User: The target is a DUF3224 family protein from Nitrososphaerota.

Target sequence: MRVISVEEGRPKIEATILQSGLLRGIEVTNIVTYSSIPREQGGAIYTEGKGVIMTKNSDDNNETATWTGQGIAHYSGQTRRDVGSIFCRTSSNGKLAFLNNMVGVFEYESEEHGTSKGKIWEWK

Starting binder: SRRVLRAEMEIDLPGIDYTIEDVTVFRKSDTTFYAVAQLRLGSGRFAYVVAKVDTDIAAIPAPATYRVKGTLWGETGEWLDDVDVTVRAYLVDD

The predicted pose of the binder on its target:
Amino acid sequence: MRVISVEEGRPKIEATILQSGLLRGIEVTNIVTYSSIPREQGGAIYTEGKGVIMTKNSDDNNETATWTGQGIAHYSGQTRRDVGSIFCRTSSNGKLAFLNNMVGVFEYESEEHGTSKGKIWEWK
Amino acid sequence: SRRVLRAEMEIDLPGIDYTIEDVTVFRKSDTTFYAVAQLRLGSGRFAYVVAKVDTDIAAIPAPATYRVKGTLWGETGEWLDDVDVTVRAYLVDD
């Protein structure tokens, strides 16, 4: 993690993380680079992110998708909750083909000790 | 050659164990810069202290000291507190 800029006295903090989980039952990893900037002291945090989703434990047919997104986060104690949008692209014709031109919404929750969970829904 | 603005920081943060791992300067204008300290807390987490300095940057003597109010932020952007900060700033050749 590092501060990449200061905007109106508020630090813009960038991080790169690795996530793993299931998308429609498909095991994937997701390399995420996101920035967080507080909009006011003790208030909402604006986030921007992008990343690469990859099929996990694939044999010879690894698939990838890319995404961009934005969100708003709030703290409640040491729990952070993000909600936002995700826009996906892929050239895959296989397991990840459903992500091509997908517009989604997400909810993400993380806790002090690094436990986190998230859900993505397609917005139709 | 270019001159680079550098800073050192002292942070009045009583009752909290920390070390300063890095100080970065962000120049906002000819008359404003931010000094940002990355802290390693006793818990092993990061925190950030942001201090605004208003001064004519091109005229900074070597060195200058500024006592300002700063803000303390958690590693993911949570505001934690206000803190007193001493910033020591100077220009060096790049």
């Amino acid at each position: 993690m590092r501060v990449i800029s200061v905007e109106e006295g508020r630090p813009k903090i960038e991080a790169t993380i690795l996530q793993s989980g299931l998308l429609r039952g498909i095991e994937v990893t997701n390399i995420v680079t996101y920035s967080s900037i507080p909009r006011e002291q003790g208030g909402a945090i604006y986030t921007e992110g992008k990343g690469v989703i990859m099929t996990k434990n694939s044999d010879d047919n690894n698939e990838t998708a890319t995404w961009t997104g934005q969100g708003i986060a709030h703290y409640s104690g040491q729990t952070r909750r993000d909600v936002g949008s995700i826009f996906c692209r892929t050239s895959s014709n296989g397991k990840l083909a459903f992500l091509n031109n997908m517009v989604g919404v997400f909810e993400y929750e993380s806790e002090e000790h690094g436990t986190s969970k998230g859900k993505i829904w397609e917005w139709k | 050659s270019r001159r680079v603005l550098r800073a050192e920081m002292e942070i009045d943060l009583p009752g909290i164990d920390y070390t300063i791992e890095d100080v970065t300067v962000f120049r906002k204008s000819d008359t404003t810069f931010y000094a940002v300290a990355q802290l390693r807390l006793g818990s092993g987490r990061f925190a950030y202290v942001v201090a605004k300095v208003d001064t004519d940057i091109a005229a900074i003597p070597a060195p200058a000291t500024y006592r300002v109010k700063g803000t303390l932020w958690g590693e993911t952007g949570e505001w934690l507190d206000d803190v007193d900060v001493t910033v020591r700033a100077y220009l060096v050749d790049d």

Model: All structures and binding changes described here are computed predictions, not confirmed by measurement.

User: Consider binder tyrosine 48 to phenylalanine with glutamate 78 to alanine. Does this candidate raise, lower, or preserve binding?

Model: It is predicted to preserve it. Phe48 rests on target Val3 and Ile13 as the tyrosine does, and Ala78 still meets target Tyr75, so the hydroxyl and carboxylate seem dispensable. The starting binder remains the template, the best design so far, on which each candidate is built.

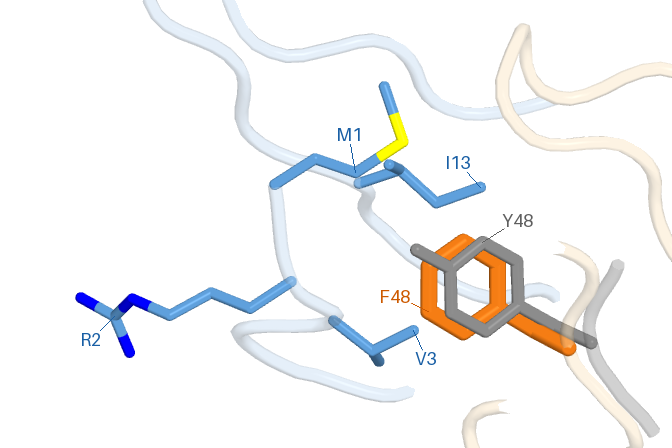
Tyrosine 48 to phenylalanine, with the old side chain gray, the new one orange, and target residues including Val3 and Ile13 blue. These views use one predicted model apiece and draw its polar contacts as dashes; some don't hold up in repeat predictions, and the text doesn't count them.

User: What happens to affinity with valine 50 to phenylalanine and threonine 76 to tyrosine?

Model: Predicted affinity falls sharply, and the template stays. Val50 lies against target Pro11, while Thr76 hydrogen-bonds to target Tyr75 and, through its backbone, Arg80. The candidate cannot be placed reliably. Either new ring may be too bulky.

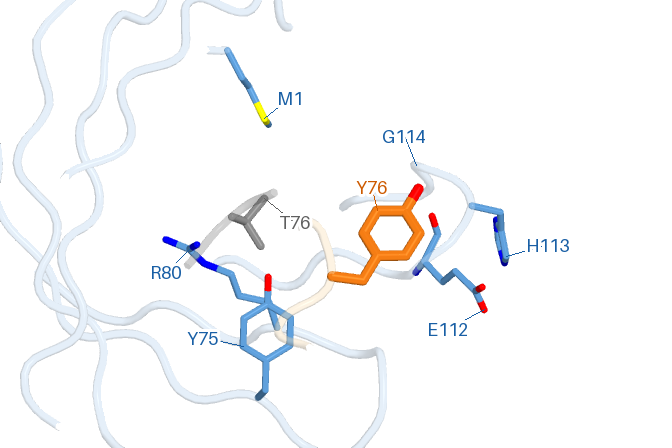
Threonine 76 to tyrosine, laid onto the template's pose near target Tyr75 and Arg80.

User: My colleague thinks glutamine 38 to tryptophan binds more poorly than the template. Is that true?

Model: Yes, the prediction agrees, so the mutation is dropped. Gln38 only grazes target Met1 and Arg2, and with tryptophan no dependable binding arrangement emerges. The large ring may not fit these surroundings.

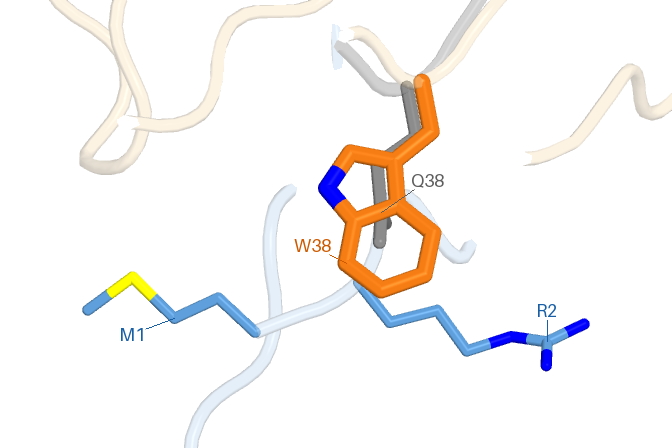
Glutamine 38 to tryptophan beside target Met1 and Arg2.

User: After tyrosine 48 to valine and glutamate 78 to arginine, how well does the binder bind?

Model: Better, by prediction, and this becomes the template. The smaller Val48 keeps target Val3 and trades Ile13 for Pro11. The binder shifts, bringing its Phe46 onto target Met1 and Ile13 and moving its Glu75 from target Met1 to Tyr75.

Binder Thr76 loses its hydrogen bonds, and position 78 leaves target Tyr75 and puts a positive charge near target Arg10. Improved hydrophobic packing may outweigh these costs, though neither mutation can be credited alone.

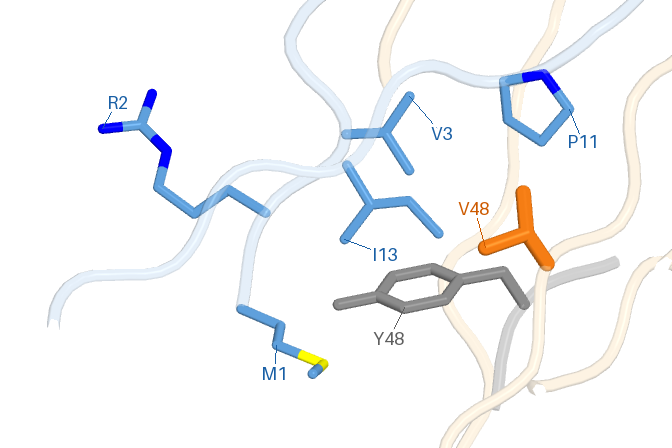
Tyrosine 48 to valine among target Val3, Pro11 and Ile13.

User: Before I order tryptophan 73 to methionine with arginine 78 to lysine, does the pair hurt binding?

Model: Yes, predicted binding suffers badly, and the template stands. Trp73 covers target Arg10, Pro11 and Pro38, whereas the candidate finds no convincing placement. Lysine retains the charge of Arg78, so suspicion falls on losing the flat ring, a shape that stacks well on prolines.

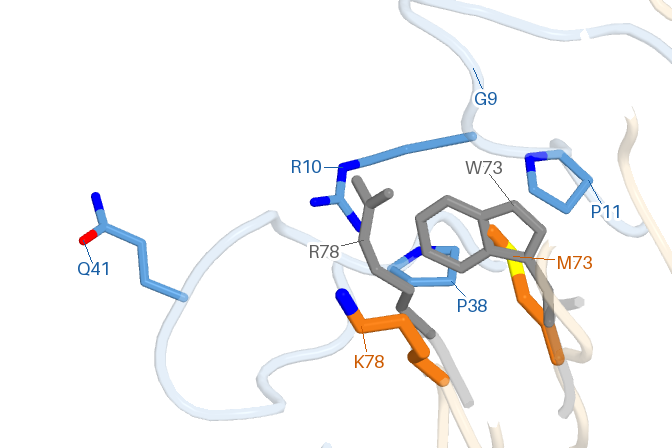
Tryptophan 73 to methionine and arginine 78 to lysine, with target Arg10, Pro11 and Pro38.

User: Is tyrosine 34 to methionine with glutamine 38 to serine harmful or helpful to the complex?

Model: Harmful in the model, so neither is kept. Met34 still touches target Val6 but loses the tyrosine's packing and backbone hydrogen bond at target Gly9. Gln38 in this template lies against target Val3 and hydrogen-bonds to its backbone, while the shorter serine hardly reaches it. The binder also shifts, taking its Phe46 off target Ile13, and new contacts elsewhere apparently fail to compensate.

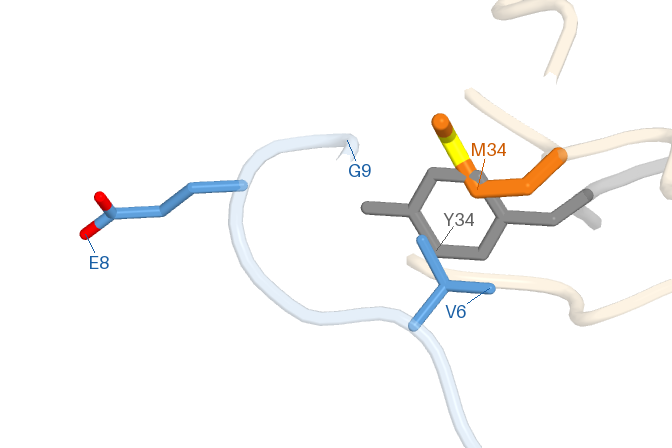
Tyrosine 34 to methionine near target Val6 and Gly9.

User: Consider glutamine 38 to tryptophan with tryptophan 73 to leucine. Does that raise, lower, or preserve binding?

Model: It greatly lowers predicted binding, and the template is unchanged. The candidate has no trustworthy pose. It gives up both the amide that bonds to target Val3 and the ring over target Pro11 and Pro38, and either loss could matter.

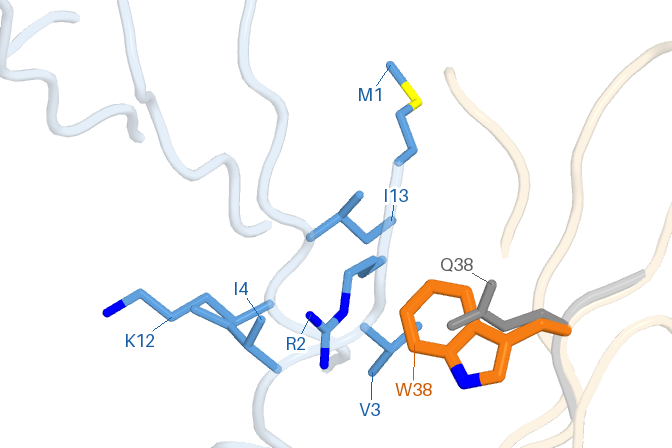
Glutamine 38 to tryptophan, laid onto the template's pose near target Met1, Val3 and Ile13.

User: What happens to affinity when glutamine 38 to tryptophan enters this template alone?

Model: Computed affinity falls steeply, so the template stays. Trp38 touches target Met1 and Val3, but the glutamine's hydrogen bond to Val3 disappears, and binder Phe46 comes off target Met1 and Ile13. The two rings may compete for one patch here.

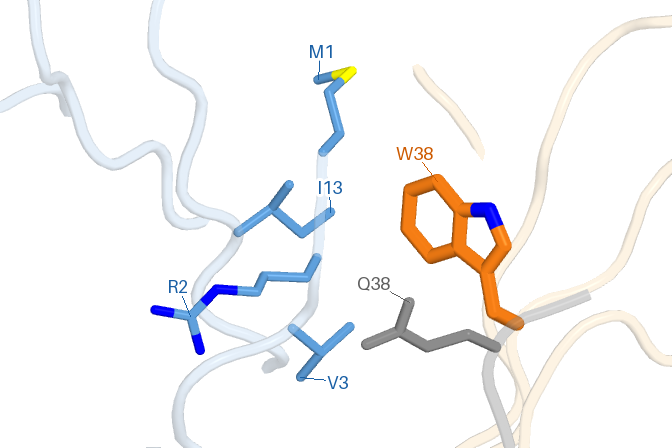
Glutamine 38 to tryptophan with target Met1, Arg2, Val3 and Ile13.

User: After glycine 74 to phenylalanine, how well does the binder bind?

Model: Far better, the prediction says, making this the template. Neither residue holds a steady contact with the target, so direct packing does not explain it. Nearby, binder Gly77 gains a backbone-to-backbone hydrogen bond with target Gly42, and binder Trp79 gains packing on target Glu40 and a backbone hydrogen bond to Gln41.

Binder Arg78 no longer sits close to target Arg10, and binder Glu75 leaves target Tyr75. Replacing a flexible glycine may settle this stretch into a more suitable shape.

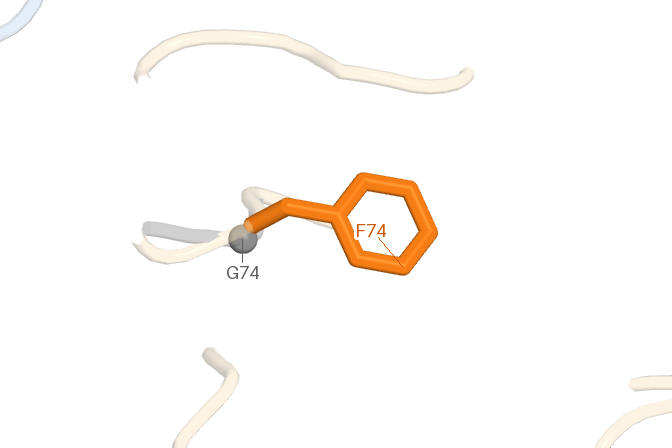
Glycine 74 to phenylalanine, with no target residue close enough to draw.

User: Before phenylalanine 46 to tyrosine goes on the order sheet, does it hurt binding?

Model: No, it is predicted to be essentially neutral, and the template keeps Phe46. Both rings lie on target Met1 and Ile13, suggesting that the hydroxyl adds little.

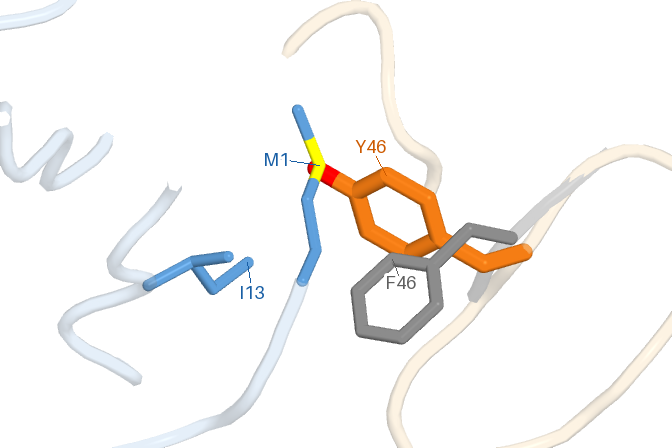
Phenylalanine 46 to tyrosine beside target Met1 and Ile13.

User: Is phenylalanine 46 to asparagine with arginine 78 to alanine harmful or helpful?

Model: Harmful, as modelled, and both are discarded. Asn46 keeps target Met1 but loses Ile13, and binder Gln38 loses its hydrogen bond to target Val3. Position 78 only brushes target Gln41 and Gly42 either way, so a small polar residue facing a hydrophobic patch is the likelier cause.

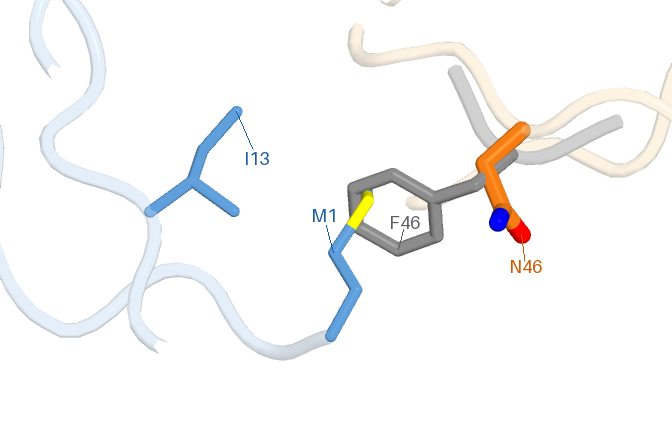
Phenylalanine 46 to asparagine beside target Met1 and Ile13.

User: Consider valine 36 to isoleucine with arginine 45 to histidine. Is binding raised, lowered, or preserved?

Model: Lowered, in the prediction, so the template holds. Ile36 adds target Val6 to the existing Val3 contact, and His45 keeps the packing on target Glu112 while adding a hydrogen bond. Binder Val50, however, loses target Val6. Crowding or the loss of positive charge near the glutamate may matter, but the contacts give no clear explanation.

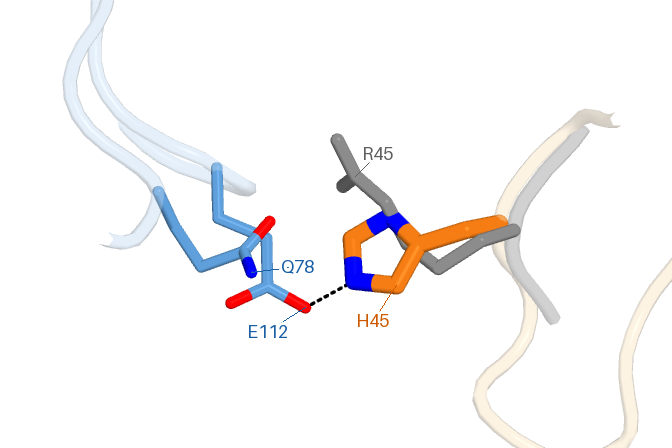
Arginine 45 to histidine near target Gln78 and Glu112.

User: What happens to affinity with tyrosine 34 to asparagine and arginine 78 to alanine?

Model: It is expected to fall, and neither mutation carries forward. Position 78 stays at the fringe of the interface. Asn34, like methionine earlier, keeps target Val6 but loses the packing and hydrogen bond at Gly9, suggesting that the tyrosine's reach matters.

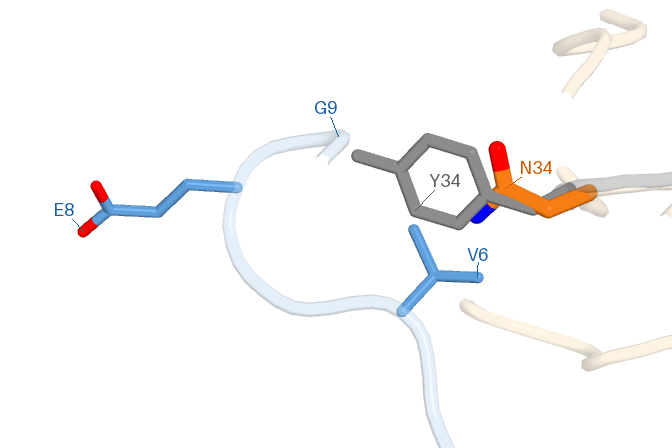
Tyrosine 34 to asparagine near target Val6 and Gly9.

User: Does valine 50 to isoleucine bind more poorly than the template, as my colleague thinks?

Model: No, predicted binding is comparable. Both side chains contact target Val6 and Pro11, although binder Val48 now loses that proline. The extra carbon seems tolerated without benefit, and the template keeps valine.

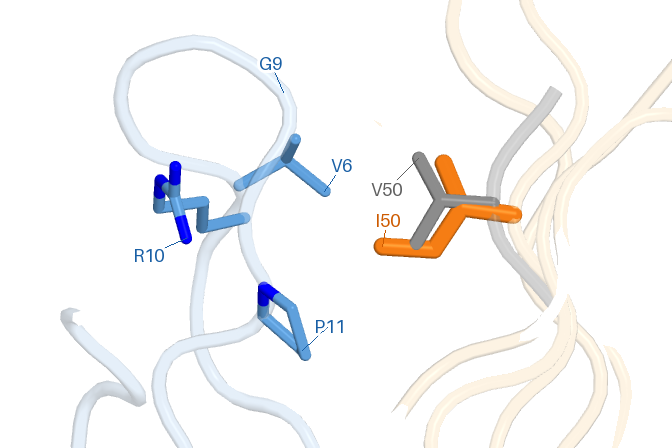
Valine 50 to isoleucine near target Val6 and Pro11.

User: After phenylalanine 26 to serine and tryptophan 73 to phenylalanine, how well does it bind?

Model: About as well, by prediction, leaving the template as it is. Phe26 spans target Val3 through Val6, while serine reaches only Val6. Phe73 preserves the contacts with target Arg10, Pro11 and Pro38, and binder Trp79 joins it on Arg10 and Pro38. A smaller aromatic ring appears sufficient, though gains and losses could be cancelling.

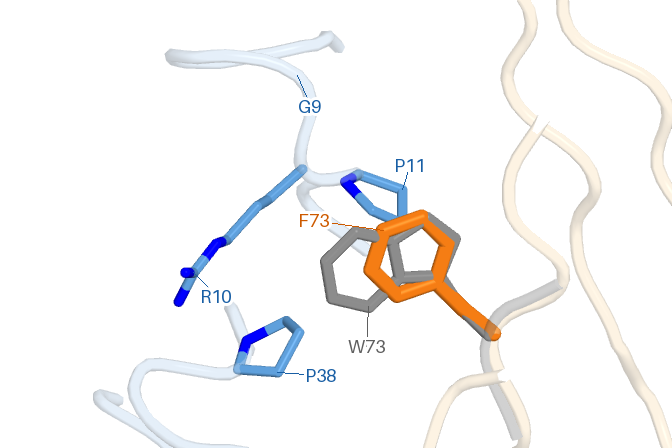
Tryptophan 73 to phenylalanine with target Arg10, Pro11 and Pro38.

User: Before I order glutamine 38 to tryptophan with tryptophan 79 to phenylalanine, does the pair hurt binding?

Model: No, it is predicted to help, and it becomes the template. Trp38 gives up the hydrogen bond to target Val3 but spreads across Met1, Arg2, Val3 and Ile13, this time without dislodging binder Phe46. Position 79 trades its contacts with target Glu40 and Gln41 for packing on Gly42. Binder Gly77 switches its backbone bond from target Gly42 to Gly43, and binder Glu75 meets and hydrogen-bonds to target Tyr75.

Since Trp38 fares poorly in earlier templates, it may need Phe74, Phe79 or both in order to fit. The gain could also come from Phe79 itself.

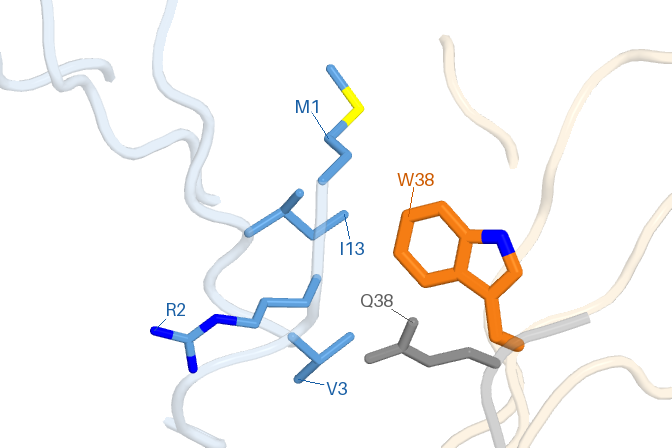
Glutamine 38 to tryptophan among target Met1, Arg2, Val3 and Ile13.

User: Is valine 48 to leucine with arginine 78 to alanine harmful or helpful?

Model: Harmful, according to the model, so the template stays. Leu48 keeps target Val3 and Pro11, and position 78 just skims target Gly43 either way. But binder Trp38 loses target Ile13, and binder Glu75 loses its packing against target Tyr75. The longer leucine may disturb the neighbouring tryptophan's fit.

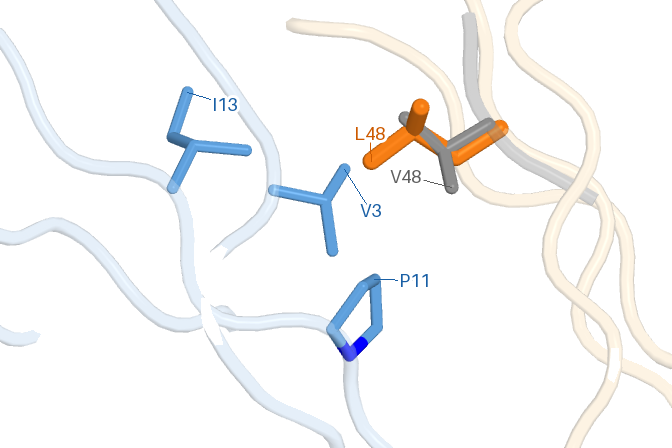
Valine 48 to leucine near target Val3, Pro11 and Ile13.

User: Which design is best overall?

Model: The current template, with a confidently modelled interface and far better predicted binding than the start. It carries glutamine 38 to tryptophan, tyrosine 48 to valine, glycine 74 to phenylalanine, glutamate 78 to arginine and tryptophan 79 to phenylalanine.

Final binder: SRRVLRAEMEIDLPGIDYTIEDVTVFRKSDTTFYAVAWLRLGSGRFAVVVAKVDTDIAAIPAPATYRVKGTLWFETGRFLDDVDVTVRAYLVDD

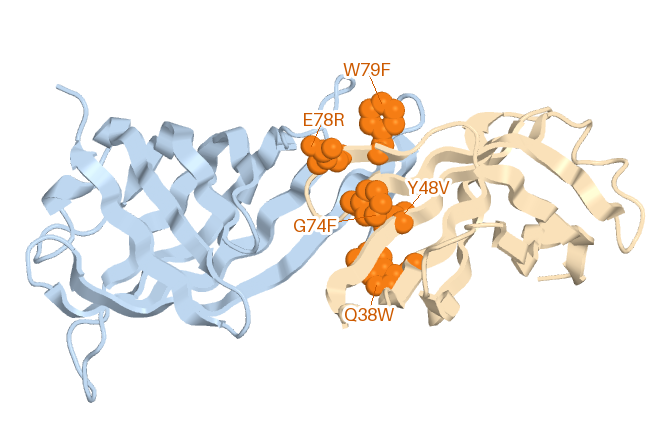
The whole final complex, with the target pale blue, the binder pale orange, and side chains that differ from the start as orange spheres.

User: What does this target want from a binder?

Model: The predictions favor a hydrophobic sheet face over target Met1, Val3, Val6, Pro11 and Ile13. On the binder, that means compact valines at 36, 48 and 50, with isoleucine tolerated at 50, surrounded by rings: tyrosine at 34, phenylalanine or tyrosine at 46, and tryptophan or phenylalanine at 73 against the target's prolines. Binder Phe26 makes broad contact but seems replaceable, at least alongside Phe73.

They also favor phenylalanine over glycine at binder position 74, apparently for indirect reasons, with the stretch after it hydrogen-bonding to target Tyr75 and the loop around Gly43. Binder Trp38 is favored only in the company of Phe74 and Phe79, so a rejected mutation can deserve another look once its surroundings change.

The changes to avoid in the binder, judging mostly from paired mutations, are removing the rings at 34, 46 or 73, enlarging Val36 or Val48, and putting bulky rings at 50 and 76. Added contacts alone do not assure better predicted binding, especially when a neighbour loses its own.